Interviewer: What surface does this 65-residue minibinder cover?

Designer: It covers a stretch of beta strands, with neighbouring loops and helices, on the catalytic domain of human mitochondrial lipoyl amidotransferase LIPT1. Every structure and binding effect here is a computed prediction, not a measurement.

Interviewer: The target sequence is: LEGKPILFFWQNSPSVVIGRHQNPWQECNLNLMREEGIKLARRRSGGGTVYHDMGNINLTFFTTKKKYDRMENLKLIVRALNAVQPQLDVQATKRFDLLLDGQFKISGTASKIGRTTAYHHCTLLCSTDGTFLSSLLKSPYQGIRSNATASIPSLVKNLLEKDPTLTCEVLMNAVATEYAAYHQIDN

The starting binder, our first baseline, is: MIRFDDDGRPYAPRQNEFKYIDMIRQDGKPMTESERQEFLASLSPEERRMMEEAFAAFLLELLPL

Modelled complex:
Amino acid sequence: LEGKPILFFWQNSPSVVIGRHQNPWQECNLNLMREEGIKLARRRSGGGTVYHDMGNINLTFFTTKKKYDRMENLKLIVRALNAVQPQLDVQATKRFDLLLDGQFKISGTASKIGRTTAYHHCTLLCSTDGTFLSSLLKSPYQGIRSNATASIPSLVKNLLEKDPTLTCEVLMNAVATEYAAYHQIDN
Amino acid sequence: MIRFDDDGRPYAPRQNEFKYIDMIRQDGKPMTESERQEFLASLSPEERRMMEEAFAAFLLELLPL
Repeated sequence: LEGKPILFFWQNSPSVVIGRHQNPWQECNLNLMREEGIKLARRRSGGGTVYHDMGNINLTFFTTKKKYDRMENLKLIVRALNAVQPQLDVQATKRFDLLLDGQFKISGTASKIGRTTAYHHCTLLCSTDGTFLSSLLKSPYQGIRSNATASIPSLVKNLLEKDPTLTCEVLMNAVATEYAAYHQIDN
Repeated sequence: MIRFDDDGRPYAPRQNEFKYIDMIRQDGKPMTESERQEFLASLSPEERRMMEEAFAAFLLELLPL
């Protein structure tokens, strides 16, 4: 990787992913998944059940330890978003999240620094299909009563909801373009 | 852990009908298959272990419904 940083994009078709030790009968609606063609997968790590589809872009930056900089990666993503839609208000937080309009989380992050290399994962919520989420996953329903009020803000939002031109393909191309620009400056 | 297939090819999470992966060159263009294989073959043992770890959260076993 010395002088050869790498960026990955990856996406999943609609799927429910359970942790290593979870019981799918306890975590998700298997009948609905069969009906809707939603795949069931188990990851090797622990943790809880999540839903993925093609509207969730996963990005991974691999670099040397020397070049590792999570905030620069997030700024690169913000520049890409603003290259497509200059009026978007997206800001990186000190916890390395991206917030839309100061309140809606549209990205999460994970990273690791090794001896000579490092990686930074982030997600970008573009157009995930949330209509099935409350029906697919059993855990979100239990003990929760919705008394919806106009004053309770959503914590998560798709970029497509702000601007229908912000499709996954457009966003990935914009990030790749900024990635190329960044390396010309950094070289 | 990123696995190698039976042919010994280095491999991001196994390509199948529900996972799509693009590796991006420094000029912003996706790598060709040949470029990807050269890149993966060039990794040091530590770089390979880190890449395998990065993909471990996304190594998925499809289960029957």

What does the binder mutation L62I do?

Designer: Leu62, in a loop, rests against target Lys39. Predicted binding hardly moves, so the baseline stays. Ile62 touches target Ala41 instead, apparently an even trade.

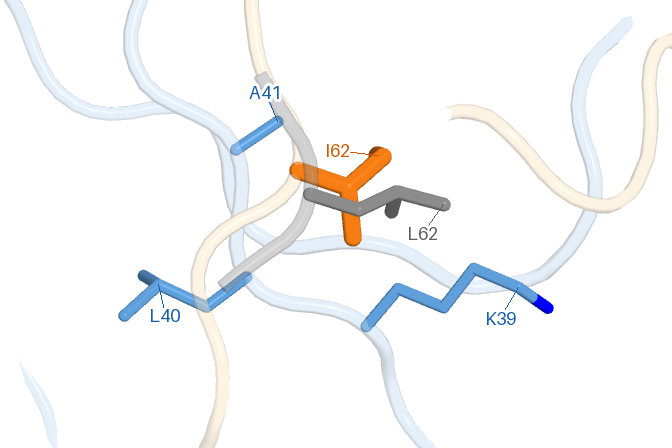
L62I beside target Lys39, Leu40 and Ala41, with the old side chain gray, the new one orange and target residues blue. In every panel, a dashed line is a polar contact in that particular model; the text counts only contacts that most of the models share.

Interviewer: And L60D, in the same loop?

Designer: Leu60 lies against target Arg43. The mutation is expected to help and joins the baseline. Asp60 touches target Ala41 and Arg43, while binder Lys19 gains a hydrogen bond to target Asn12. A negative charge may suit the arginine, though no salt bridge appears.

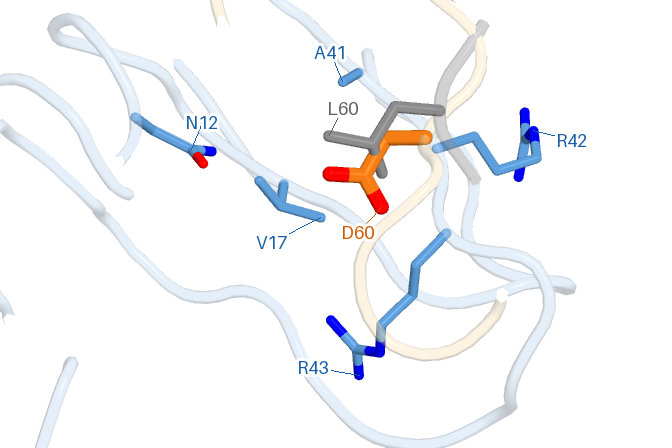
L60D with target Ala41, Arg42 and Arg43.

Interviewer: What about E46T with L65Q?

Designer: Glu46, in the second helix, hydrogen-bonds to target Thr116, Thr117 and the Arg115 backbone. The binder's terminal Leu65 contacts target Met33, Arg34 and Leu40. The modelled interaction gets far weaker, and both are dropped. The binder can no longer be placed reliably, so neither mutation can be singled out.

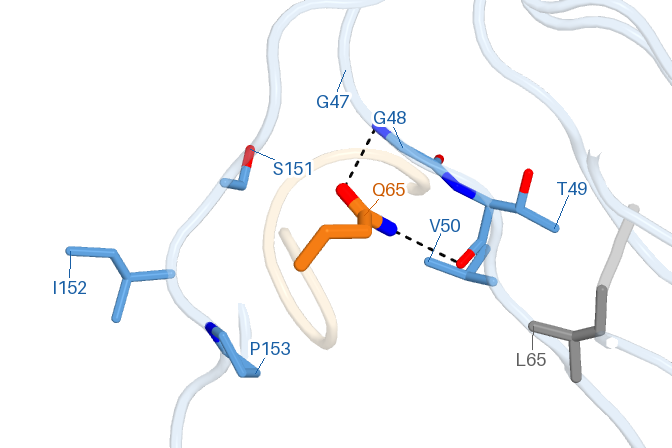
L65Q, with the old binder overlaid on the new pose, near target Thr49, Val50 and Ile152.

Interviewer: How do D22V and F58I fare?

Designer: Strand residue Asp22 pairs backbones with target Phe9, and helical Phe58 touches target Trp10 and His121. This variant is predicted to bind more tightly and becomes the baseline. Val22 keeps the pairing, Ile58 has no stable contact here, and binder Ile2 reaches target Phe9 and Met172. Valine's preference for strands may contribute, but the trial doesn't separate the mutations.

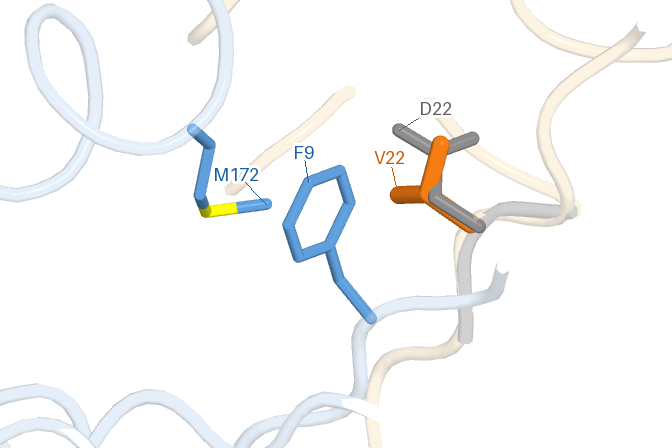
D22V with target Phe9 and Met172.

Interviewer: What happens with Y20W and E46S?

Designer: Tyr20 pairs backbones with target Gln11 and touches target Met54, while Glu46 bonds to target Arg115 and Thr116. The predicted effect is neutral, and neither is kept. Trp20 preserves tyrosine's contacts and Ser46 still bonds to Thr116, which may be enough.

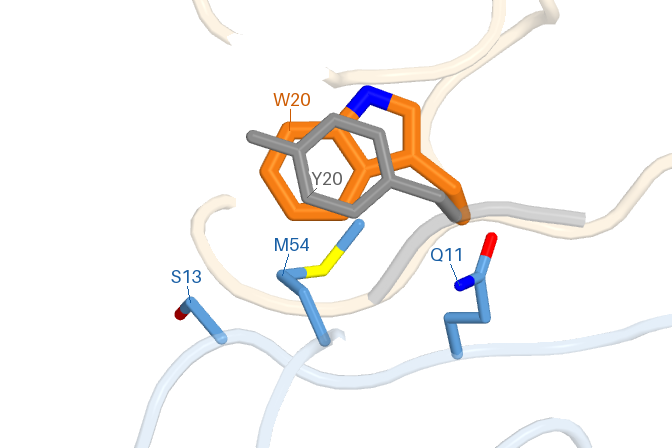
Y20W among target Gln11, Ser13 and Met54.

Interviewer: And K19Q with E53A?

Designer: Lys19, on the strand, hydrogen-bonds to target Asn12, and helical Glu53 forms a salt bridge with target Lys112. Modelled binding is similar, so the baseline stands. Gln19 retains the hydrogen bond, while Ala53 only grazes the target, suggesting the bridge is dispensable.

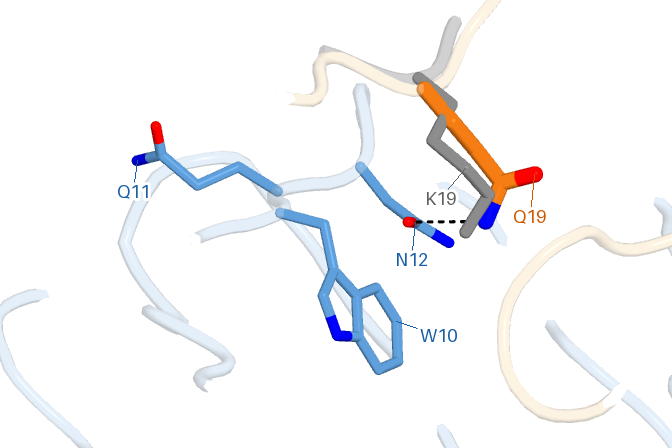
K19Q alongside target Trp10, Gln11 and Asn12.

Interviewer: Suppose E53A comes with F39W instead?

Designer: Glu53 has that same bridge, and Phe39, in the first helix, contacts target Leu1 and Ile6. The pair is expected neither to help nor to hurt, and is set aside. Trp39 touches target Ile6 and Phe62 and bonds to the target's Lys4 backbone, so a larger ring seems to fit.

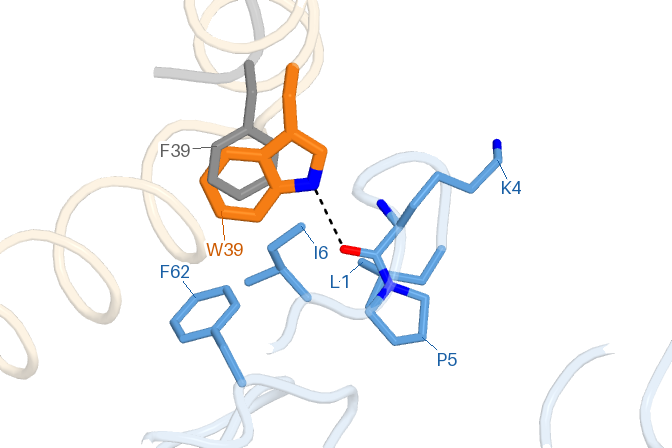
F39W with target Lys4, Ile6 and Phe62.

Interviewer: What about F39W with D60L?

Designer: Phe39 sits against target Leu1 and Ile6, and Asp60 against target Arg43. Predicted binding stays level, and the baseline is unchanged. Trp39 adds target Phe62 and a bond to the Leu1 backbone, while Leu60 adds target Val17 and Ala41. Losses elsewhere, including binder Glu17's salt bridge with target Lys39, may offset these.

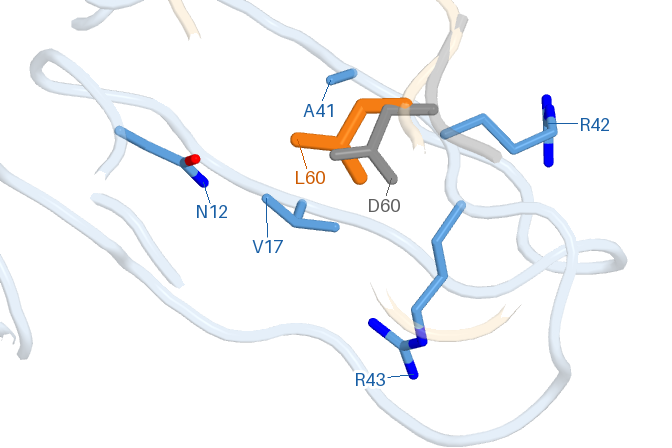
D60L beside target Val17, Ala41 and Arg43.

Interviewer: How about F18D and L59D?

Designer: Strand residue Phe18 bonds through its backbone to target Ser13 and touches target Asn12, Ser15, Lys39 and Ala41. Loop residue Leu59 pairs backbones with target Arg44. The modelled interaction is about as strong, and neither carries forward. Asp18 keeps only backbone pairing, while Asp59 trades its pairing for a salt bridge to Arg44, possibly compensating for the lost ring.

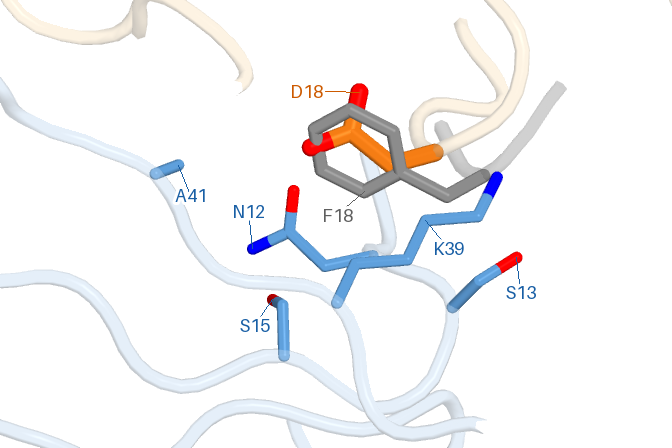
F18D with target Asn12, Ser13, Lys39 and Ala41.

Interviewer: What does I2H do alone?

Designer: Ile2, in the opening loop, nestles against target Phe9, Met172 and Asn173. The variant is predicted to bind more weakly, so isoleucine stays. His2 finds no lasting contact, and binder Met1 and Phe4 lose contacts too. The more polar histidine probably suits this largely hydrophobic patch poorly.

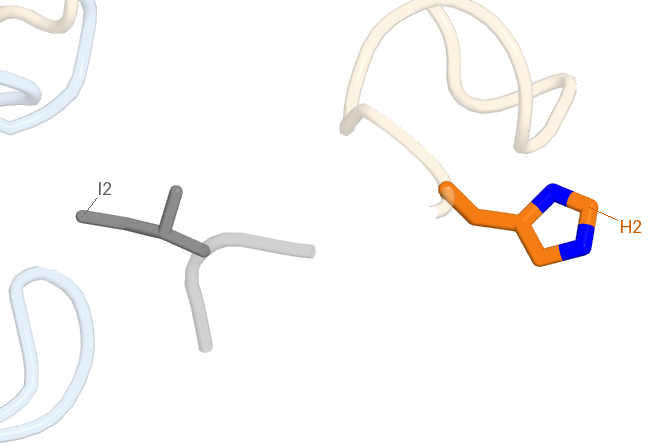
I2H, with the old binder overlaid on the new pose and no target residue near enough to draw.

Interviewer: And V22L?

Designer: Val22 pairs backbones with target Phe9. There is little predicted change, and valine remains. Leu22 pairs the same way, presumably because that bond doesn't involve the side chain.

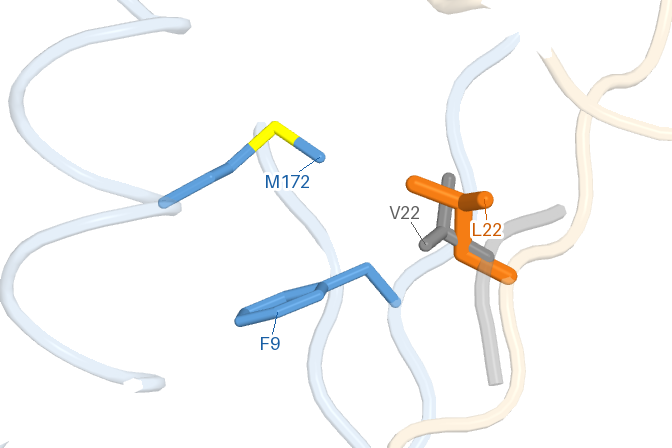
V22L near target Phe9 and Met172.

Interviewer: What if K19Q and D60L are combined?

Designer: Lys19 bonds to target Asn12, and Asp60 touches target Arg43. The predicted effect is positive, making this the baseline. Gln19 keeps its bond, Leu60 spreads across target Val17, Ala41 and Arg43, and binder Ala56 gains backbone pairing with target Arg44. Each mutation appeared earlier in a neutral pair, and aspartate was once favored over leucine, so the benefit seems to depend on the surrounding sequence.

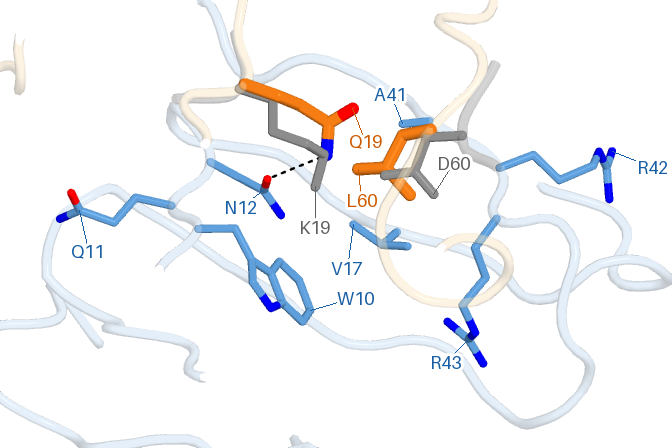
D60L and K19Q with target Asn12, Val17, Ala41 and Arg43.

Interviewer: How do R25L and E46N compare with that?

Designer: Arg25, on the strand, just brushes target Tyr179, while Glu46 bonds to target Arg115, Thr116 and Thr117. Together they are expected to hurt, and are discarded. Leu25 gains backbone pairing with target Leu7 and contact with target Phe9 and Tyr179, but Asn46 disengages. Losing those hydrogen bonds may outweigh the new packing.

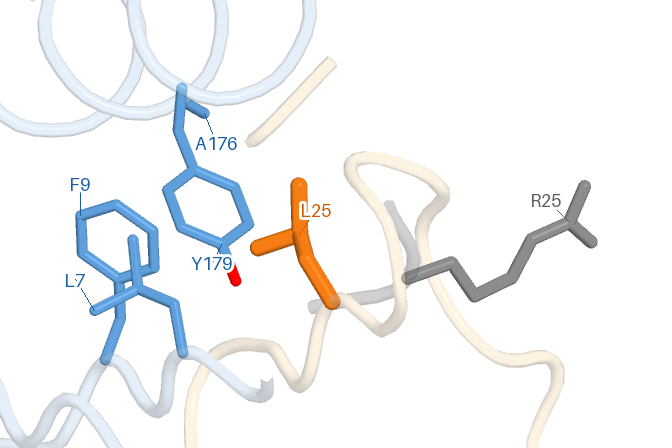
R25L among target Leu7, Phe9 and Tyr179.

Interviewer: What about Q26V with A56V?

Designer: Loop residue Gln26 touches target Lys4, and helical Ala56 makes backbone bonds with target Arg44 and Ser45. The modelled interaction gets weaker, so the baseline holds. Val26 moves to target His183, and Val56 still touches Arg44 but loses the backbone bonds. A branched side chain may hinder that close approach, though either mutation could be responsible.

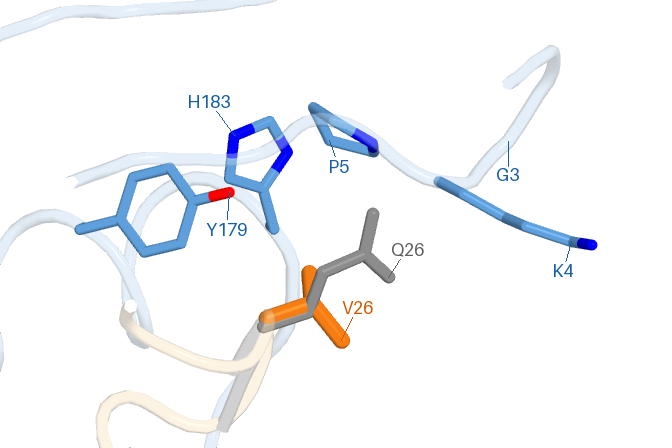
Q26V with target Lys4, Pro5 and His183.

Interviewer: And I58N with L63V?

Designer: In this baseline, Ile58 contacts target Phe8, Trp10 and His121. Loop residue Leu63 pairs backbones with target Leu40 and touches it and target Arg42. The predicted effect is negative, and neither is kept. Asn58 stays against Phe8 and Trp10 and hydrogen-bonds to target Trp10 and Thr60. Val63 keeps its pairing but swaps Arg42 for target Ala41. The new bonds may not repay the cost of burying a polar amide among aromatic rings.

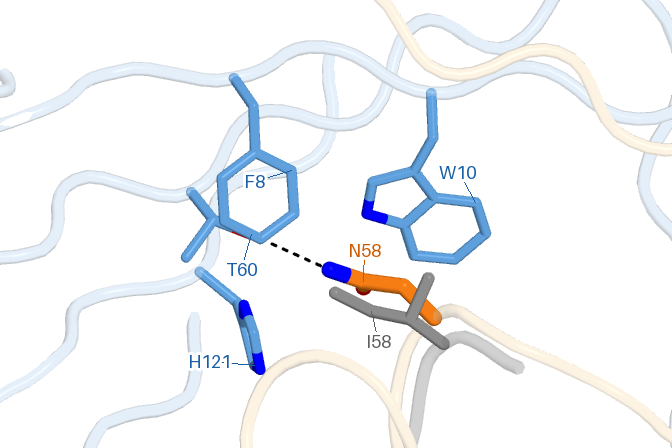
I58N among target Phe8, Trp10, Thr60 and His121.

Interviewer: What do F18D and M50V do?

Designer: Phe18 pairs with target Ser13 and touches target Lys39 and Ala41. Helical Met50 spans target Phe62, Lys112, Gly114, Thr117 and Tyr119. Predicted binding is much the same, leaving the baseline in place. Asp18 keeps the pairing and forms a salt bridge with Lys39, while Val50 contacts target Phe62, Thr117 and Ala118. The bridge may balance valine's shorter reach.

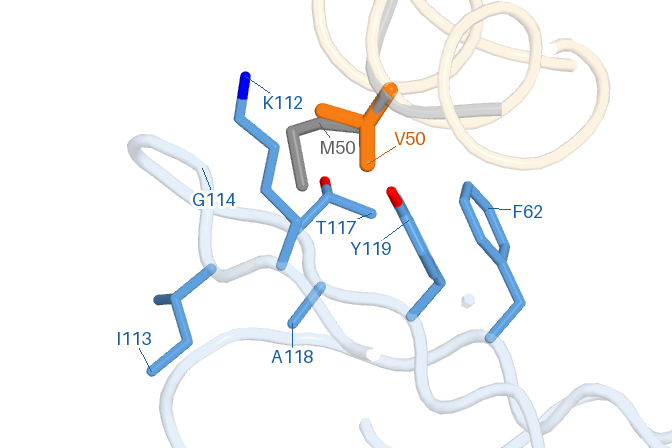
M50V with target Phe62, Thr117, Ala118 and Tyr119.

Interviewer: Which design ranks best overall?

Designer: The baseline formed by K19Q with D60L: MIRFDDDGRPYAPRQNEFQYIVMIRQDGKPMTESERQEFLASLSPEERRMMEEAFAAILLELLPL

It differs from the start by K19Q, D22V and F58I, with position 60 back at leucine. It is predicted to bind far more tightly than the start, with moderate confidence in the modelled interface.

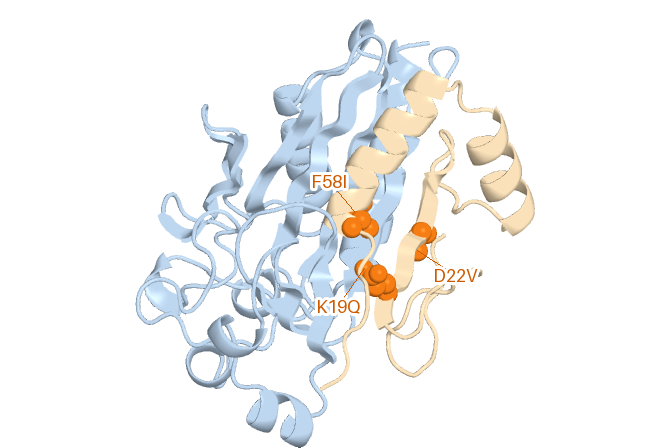
The whole final complex, with the target pale blue, the binder pale orange and side chains that differ from the start as orange spheres.

Interviewer: So what does this target want from a binder?

Designer: The predictions favor backbone pairing along two stretches: binder positions 18, 20, 22 and 24 with target Ser13, Gln11, Phe9 and Leu7, and binder positions 56, 61 and 63 with target Arg44, Arg42 and Leu40.

Around that, they favor hydrophobic binder side chains: isoleucine at 2 against target Phe9 and Met172, valine or leucine at 22, and isoleucine at 58 beside target Phe8 and Trp10. Hydrogen-bonding side chains suit position 19, facing target Asn12, and position 46, where glutamate or serine reaches target Thr116. Binder positions 18, 20, 39, 50, 53 and 62 tolerate the alternatives tried, and the preference at 60 depends on context.

The clearest thing to avoid is histidine at 2. Threonine or asparagine at 46, valine at 56, asparagine at 58 and glutamine at 65 also look unfavorable, though each appears only alongside another mutation.